Designing a nanobody against a DUF3617 family protein

The site on this DUF3617 family protein from Alphaproteobacteria poses a problem of mixed chemistry. Its strands and loops present aromatic and aliphatic side chains among charged and polar ones. A binder has to cover the oily groups without leaving the polar ones stripped of water and short of partners.

Target sequence: MRVKTVAFFALSTSLLSAGVFCGTASADDETVLMQLYGQRSWYMSCEIEQADGDRIASRERGRGAESFGRIAAQSVEFGLCDYSVAENGMLRVTLMLDDSTLDCPFTITEDGLCRAYFSGGSTGSFTLQPVSVTGSDTGS

Starting nanobody: EVQLVESGGGLVQAGGSLRLFCAASGFTISSYITAWLRQAPGKRREWVALIKTNGKIYYADSVKDRFTISRDNAKNTVSLQMNSLKPEDTAIYFCARLDGHFFGLWGQGTQVTVSS

Predicted complex (target, then binder):
């Protein structure tokens, strides 16, 4: 199993600076699976198996008034994510399912987004699973 | 009437072993994904081991090669063999059934305490 760790400078404000330091390279060519936005302290940790059998362990956390994160993966066969949110916090999770075979574990919004809001003090786990071929066509 | 009941917890010395059991009633355990999760005082709950309906097994990195999950369909149970126990394995251990993408059915938990 190969573990890939992606370090973020959370708020994206640093990439425009051409000053003394050019910044830290990240895996920005990988397909974004999950976008994270939260308030106060929050944590997301996913173990993801890709179709080729490769496994990715990704961990994101945030602090402060608000922060952002992302988890990259492609060709997901199975994933298991643990999350926690501080008492006064919030965590919004958006799964990027464009052309994806993943089943949405959350609610599809009016805009067609697979999204969940985890309230302060919550902790839990959810899975990432492909859409079942026989169960994917529910019609009305 | 659907429930999961954990058993087998207790006090053990570091380096020792314990076997936990999760008994299902009111449903067939092999028809669902089952996981063991744990929660230490003041820490978030975390998954430990998971077995899918087709028998594929996943472990968290912290327990890989020390813990073994197994399922006994005749007894309608899932078990967790825990070897080479460390003080950091001290926690309440829960058995849970996956309902869709979230664990929807939980046992009450069984305490495991590893003394140094």
């Amino acid at each position: 199993m190969r573990v890939k760790t992606v370090a973020f400078f959370a708020l994206s404000t640093s990439l425009l600076s051409a000053g003394v330091f050019c910044g830290t390279a990240s895996a920005d060519d990988e397909t974004v699976l999950m976008q994270l936005y939260g308030q106060r302290s929050w944590y997301m940790s996913c173990e993801i198996e890709q179709a080729d059998g490769d496994r990715i362990a990704s961990r994101e956390r945030g602090r402060g008034a608000e922060s952002f994160g992302r988890i990259a993966a492609q060709s997901v066969e199975f994933g298991l994510c643990d999350y926690s949110v501080a008492e006064n916090g919030m965590l919004r999770v958006t799964l990027m399912l464009d052309d994806s075979t993943l089943d949405c574990p959350f609610t599809i919004t009016e805009d067609g987004l697979c999204r969940a809001y985890f309230s302060g003090g919550s902790t839990g786990s959810f899975t990432l699973q492909p859409v079942s071929v026989t169960g994917s066509d529910t019609g009305s | 009437e659907v429930q999961l009941v954990e058993s087998g917890g207790g006090l053990v010395q570091a380096g020792g072993s314990l076997r936990l059991f999760c008994a299902a009633s009111g449903f067939t355990i092999s028809s669902y994904i089952t996981a063991w999760l744990r929660q230490a005082p003041g820490k978030r709950r975390e998954w430990v081991a998971l077995i899918k309906t087709n028998g594929k097994i996943y472990y968290a990195d912290s327990v890989k090669d020390r813990f073994t999950i197994s399922r006994d369909n005749a007894k309608n149970t899932v078990s967790l063999q825990m070897n080479s126990l460390k003080p950091e394995d001290t926690a309440i251990y829960f058995c849970a059934r996956l309902d869709g993408h979230f664990f929807g059915l939980w046992g009450q938990g069984t305490q495991v305490t590893v003394s140094s």

All structures and binding outcomes here come from computation, and none has been measured. Residues are numbered sequentially along each chain, not by an antibody scheme. Mutations are always in the binder, and each trial is compared with the template, the best design so far.

Trial 1. Binder L50 and Y58, in CDR2, both rest on target F78, and Y58 also hydrogen-bonds to target E49. Does binding get worse or better with L50G and Y58N? Prediction: much worse. No reliable pose emerges. Shrinking both side chains probably uncovers F78, though their shares of the loss cannot be separated.

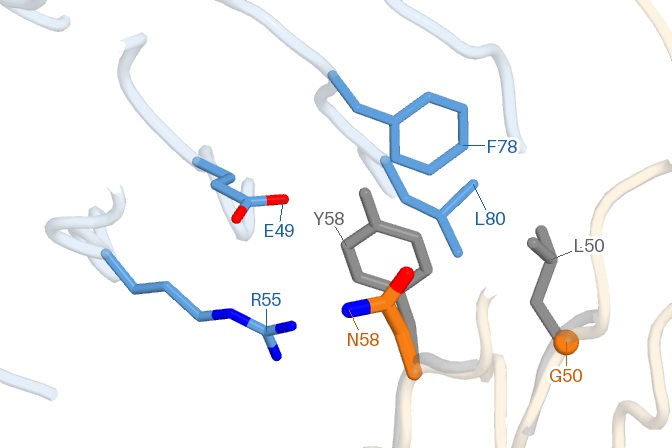
L50G and Y58N, laid onto the template's pose near target E49, R55, F78 and L80, with old side chains gray, new ones orange and target residues blue. Throughout, dashed lines are the polar contacts of just the one model drawn; a bond that most other predictions lack is treated as absent in the text.

Trial 2. Binder Y58 contacts target E49 and F78, while G100 in CDR3 makes a backbone hydrogen bond to target Q129. How do Y58W and G100R together affect binding? Prediction: favorably. W58 spreads over target E47 to E49, R55 and F78 to L80. R100 keeps the backbone bond, forms a salt bridge with target D103 and bonds to the target C104 backbone. Either broader packing or charge pairing could explain the gain. This becomes the template.

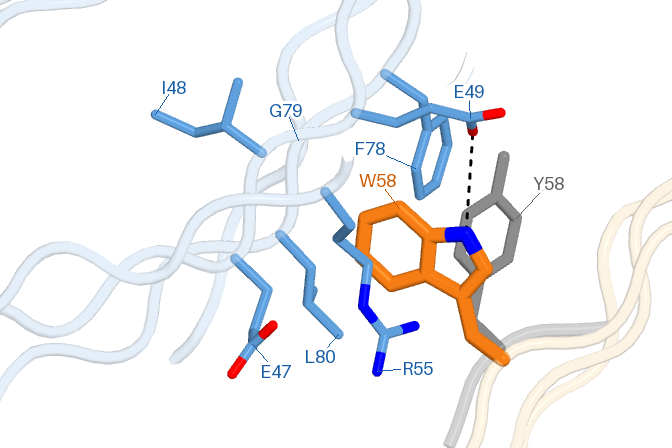
Y58W beside target E47, E49, R55, F78 and L80.

Trial 3. Binder W58 covers that broad patch around target E49 and F78. Does the reversion W58Y strengthen binding? Prediction: no, binding stays about the same. Tyrosine covers less but regains its hydrogen bond to E49. Either ring seems to serve, which suggests that R100 supplies most of the previous gain. The template keeps W58.

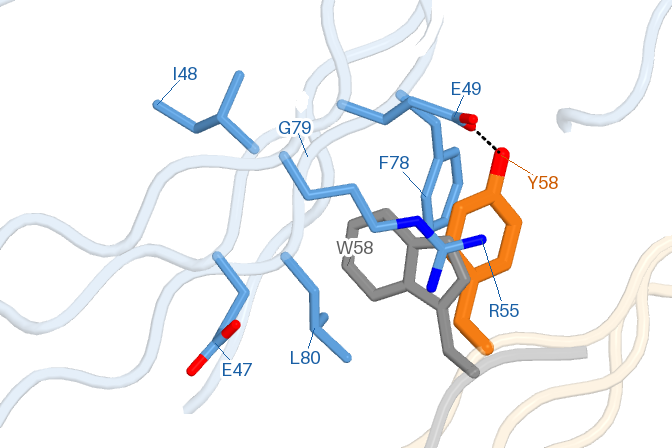
W58Y beside target E47, E49, R55, F78 and L80.

Trial 4. Binder I33 in CDR1 and K52 in CDR2 lie against target F78, and K52 pairs with target E49. True or false: I33L with K52R changes binding very little. Prediction: true. Both new residues keep F78 and reach target D137, which replaces E49 as the salt-bridge partner. Trading one acid for another plausibly gains nothing, and the template stands.

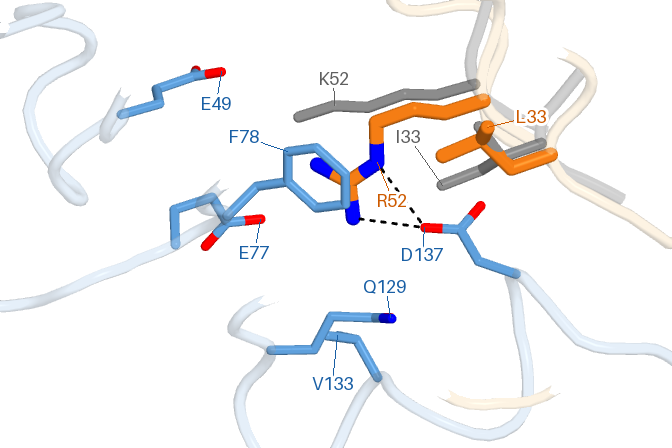
I33L and K52R near target E49, F78 and D137.

Trial 5. Binder I33 touches target F78, while F103 in CDR3 only grazes target L80 and S125. How does I33W with F103Y rate? Prediction: very harmful, most likely. The variant has no dependable pose. The bulky indole or the added hydroxyl may fit poorly, but the pair does not reveal which.

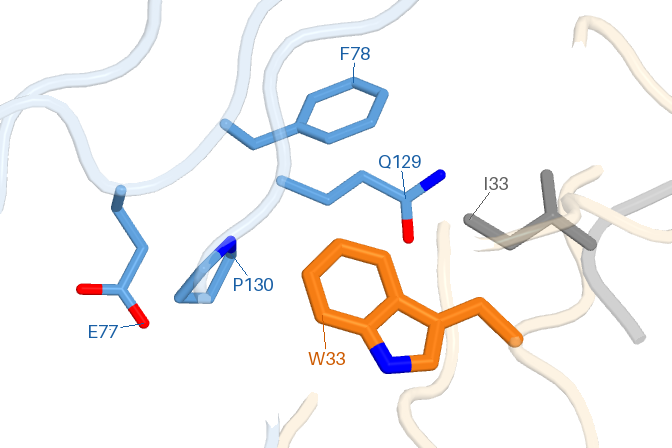
I33W near target E77, F78, Q129 and P130.

Trial 6. Binder W58 lies across target E49 and F78, and L98 in CDR3 leans on target T127. Is binding better or worse with W58Y and L98N? Prediction: worse. Y58 bonds to E49 and N98 to target Q129, but binder H101 loses a hydrogen bond to T127. Since W58Y alone is neutral, L98N is the likelier cause, perhaps because its amide disturbs the neighboring polar contacts.

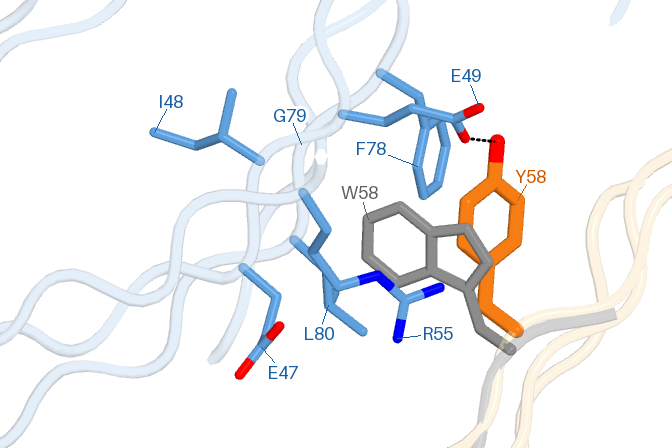
W58Y among target E47, E49, R55, F78 and L80.

Trial 7. Binder W58 covers target F78 and its surroundings, while H101 in CDR3 hydrogen-bonds to target D103 and T127 and touches P105 and Q129. What is the effect of W58I with H101V? Prediction: strongly unfavorable. No convincing complex forms in the model. Isoleucine lacks a flat ring and valine cannot make side-chain hydrogen bonds, so either could be responsible.

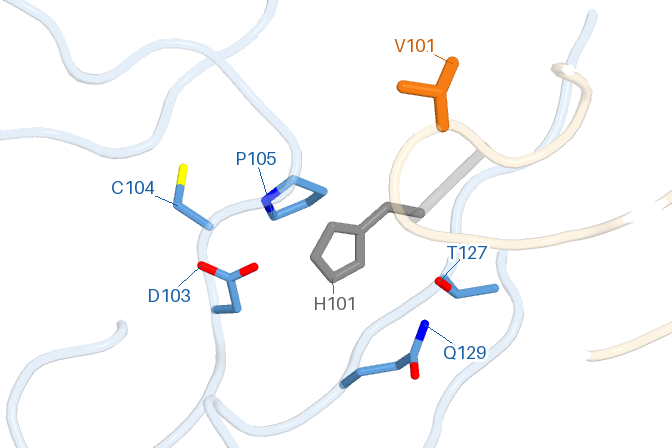
H101V, laid onto the template's pose near target D103, P105, T127 and Q129.

Trial 8. Binder L98 rests against target T127. Does L98A strengthen binding? Prediction: yes. A98 makes no persistent target contact, but the pose shifts. Binder framework residues gain contacts, R45 bonding to target S125 and W47 reaching D82 and S125, while binder K52 and K56 leave target E49. A small nonpolar residue may let the nanobody settle closer without introducing asparagine's polar group. A98 joins the template.

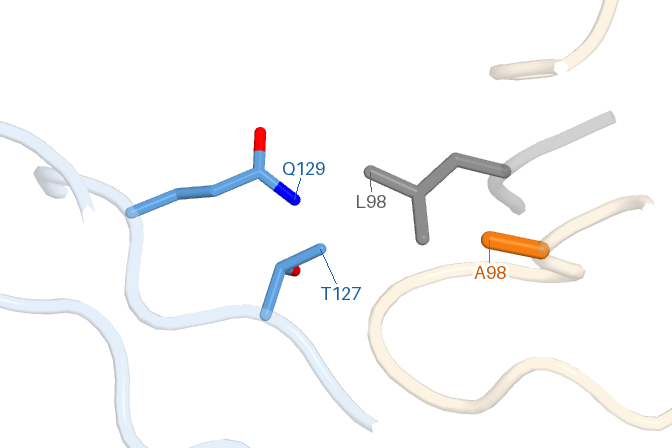
L98A near target T127 and Q129.

Trial 9. Binder L50 sits on target F78 and L80, and F102 in CDR3 nestles among target P105, F106, F118 and F126. True or false: L50F with F102M leaves binding nearly unchanged. Prediction: false, binding deteriorates sharply. No trustworthy pose is found. Both replacements are hydrophobic, so shape probably matters at one or both positions.

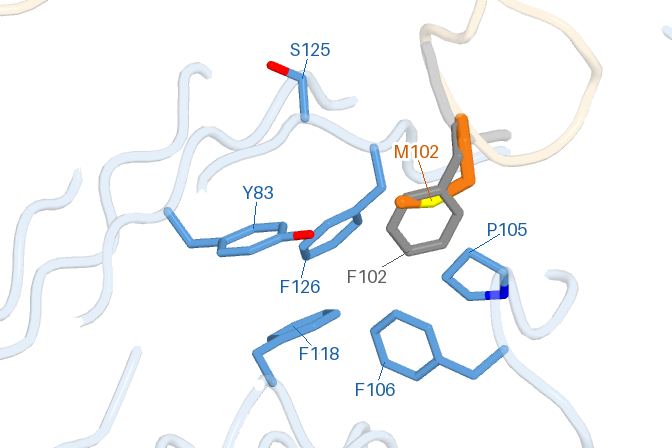
F102M near target P105, F106, F118 and F126.

Trial 10. Binder F103 pairs its backbone with target S125 and lies against S125 and T127. How does F103W rate? Prediction: harmful, most likely. W103 only brushes S125, and the pose shifts. Binder K52 and K56 pair with target E49, but the framework contacts gained with L98A disappear. The larger ring seems to fit poorly against this strand.

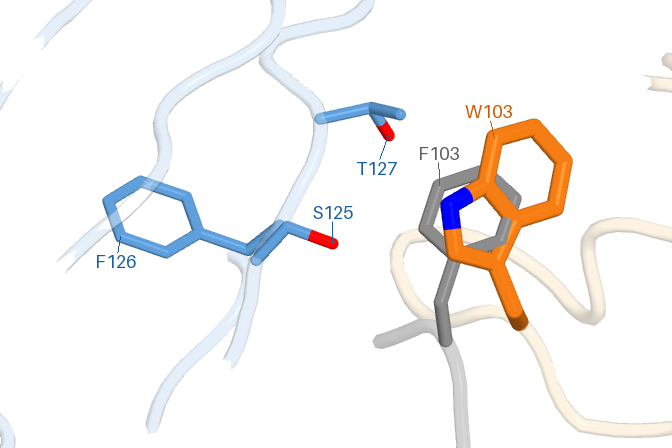
F103W beside target S125, F126 and T127.

Trial 11. Binder I33 now only skims target Q129, and Y59 in CDR2 makes a backbone hydrogen bond to target R55. With I33F and Y59W, does binding get worse or better? Prediction: better. F33 packs against target F78 and Q129, W59 keeps the backbone bond, and binder R45 gains a salt bridge with target D82. Added cover for F78 is a plausible reason, although neither mutation is tested alone. Both enter the template.

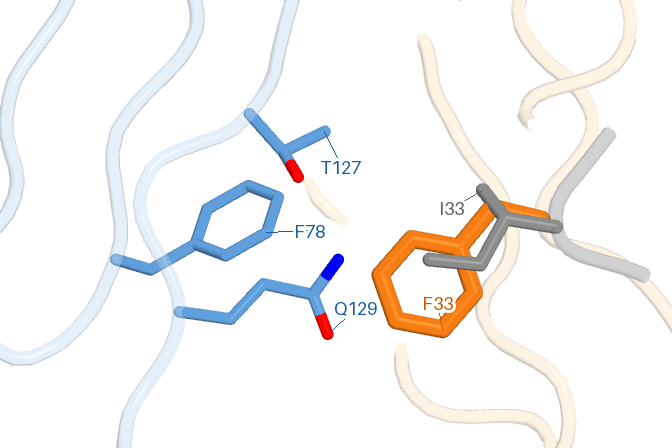
I33F near target F78, T127 and Q129.

Trial 12. Binder F33 contacts target F78 and Q129, and N54 in CDR2 touches target D137. What effect do F33K and N54K have? Prediction: a very unfavorable one. The model finds no clear pose. Lysine might complement D137, but a charge in place of the ring beside F78 could cost more. The two effects remain unresolved.

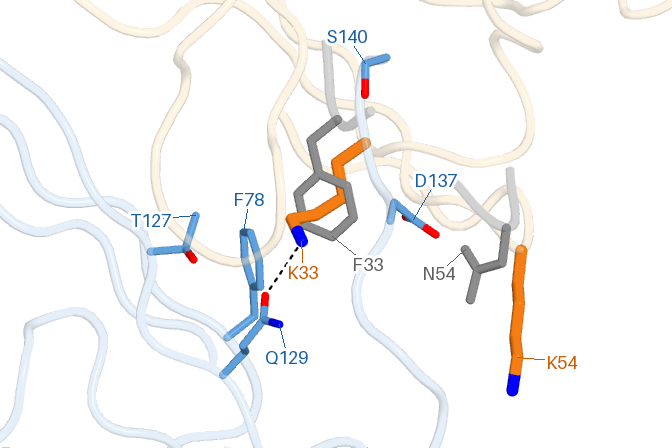
F33K and N54K near target F78, Q129 and D137.

Trial 13. In the present template, binder F103 contacts target L80, S125, F126 and T127. Does F103W strengthen binding here? Prediction: no, binding becomes far weaker. W103 keeps the backbone bond to S125 and hydrogen-bonds to T127, but loses L80. Binder R45 also loses target D82 and S125. As in trial 10, the extra bulk appears to disrupt framework contacts.

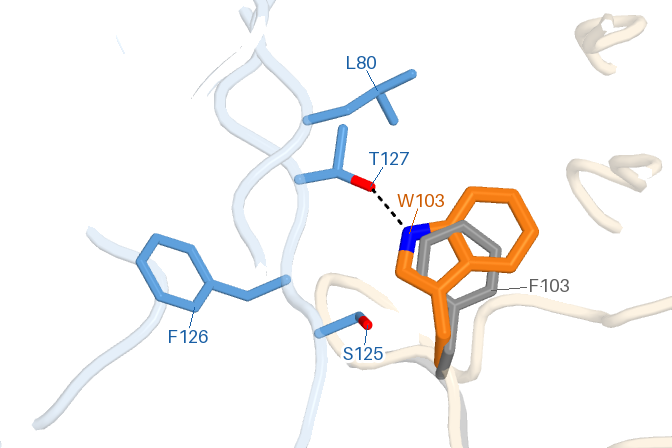
F103W beside target L80, S125, F126 and T127.

Trial 14. Binder L50 covers target F78 and L80. True or false: L50N makes little difference to binding. Prediction: false, binding falls steeply. No credible pose remains. Asparagine is near leucine in size, so the likely fault is a polar amide against two hydrophobic side chains.

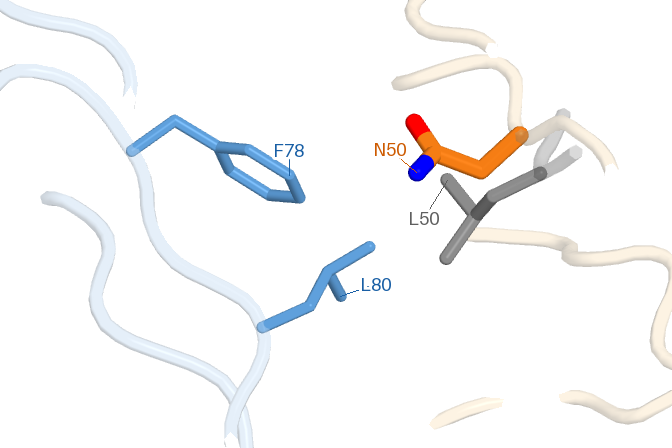
L50N beside target F78 and L80.

Trial 15. Binder F102 occupies the cluster of target P105, F106, F118 and F126. How does F102N rate? Prediction: severely harmful, most likely. N102 makes only faint contact with target P105, S125 and F126, and binder W58 loses target F78. A short polar side chain probably cannot fill this aromatic hollow.

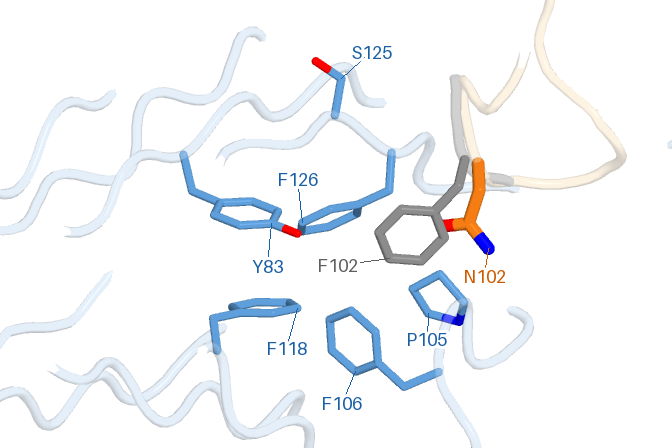
F102N near target P105, F106, F118 and F126.

Trial 16. Binder R100 forms a salt bridge with target D103, and H101 hydrogen-bonds to target D103 and T127. Is binding better or worse with R100Q and H101Q? Prediction: much worse. Q100 hardly reaches the target. Q101 keeps target P105 and bonds to the T127 backbone, but neither glutamine engages D103. Losing both partners of this acid is the likely cost.

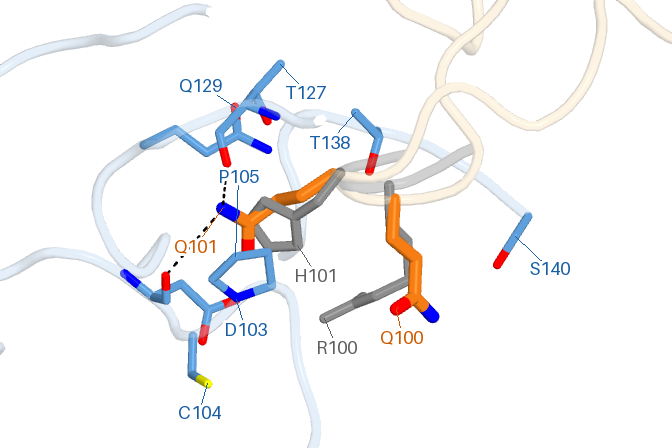
R100Q and H101Q near target D103, P105, T127 and Q129.

The best design overall comes from trial 11 and carries I33F, Y58W, Y59W, L98A and G100R. It is predicted to bind far better than the starting nanobody, with a confidently modelled interface.

Final sequence: EVQLVESGGGLVQAGGSLRLFCAASGFTISSYFTAWLRQAPGKRREWVALIKTNGKIWWADSVKDRFTISRDNAKNTVSLQMNSLKPEDTAIYFCARADRHFFGLWGQGTQVTVSS

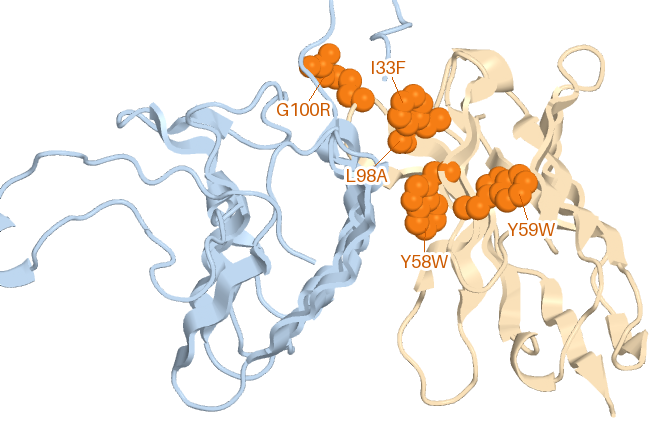
The whole final complex, with the target pale blue, the binder pale orange and side chains that differ from the start as orange spheres.

The predictions favor a binder that covers two hydrophobic patches. Around target F78 and L80, they favor leucine at binder position 50, tryptophan or tyrosine at 58, and phenylalanine at 33, though the last is supported only alongside W59. The target's P105, F106, F118 and F126 cluster suits phenylalanine at binder position 102.

Beside these patches, the predictions favor binder R100 and H101 as partners for target D103, and backbone pairing of binder H101 and F103 with target T127 and S125. Position 103 of the binder does better with phenylalanine than tryptophan. A small alanine at binder position 98 appears to help framework R45 and W47 reach the target.

The clearest things to avoid are asparagine at binder position 50 or 102, tryptophan at 103, and probably asparagine at 98. Extra salt bridges or hydrogen bonds do not by themselves improve predicted binding, especially when they come at the expense of a close fit.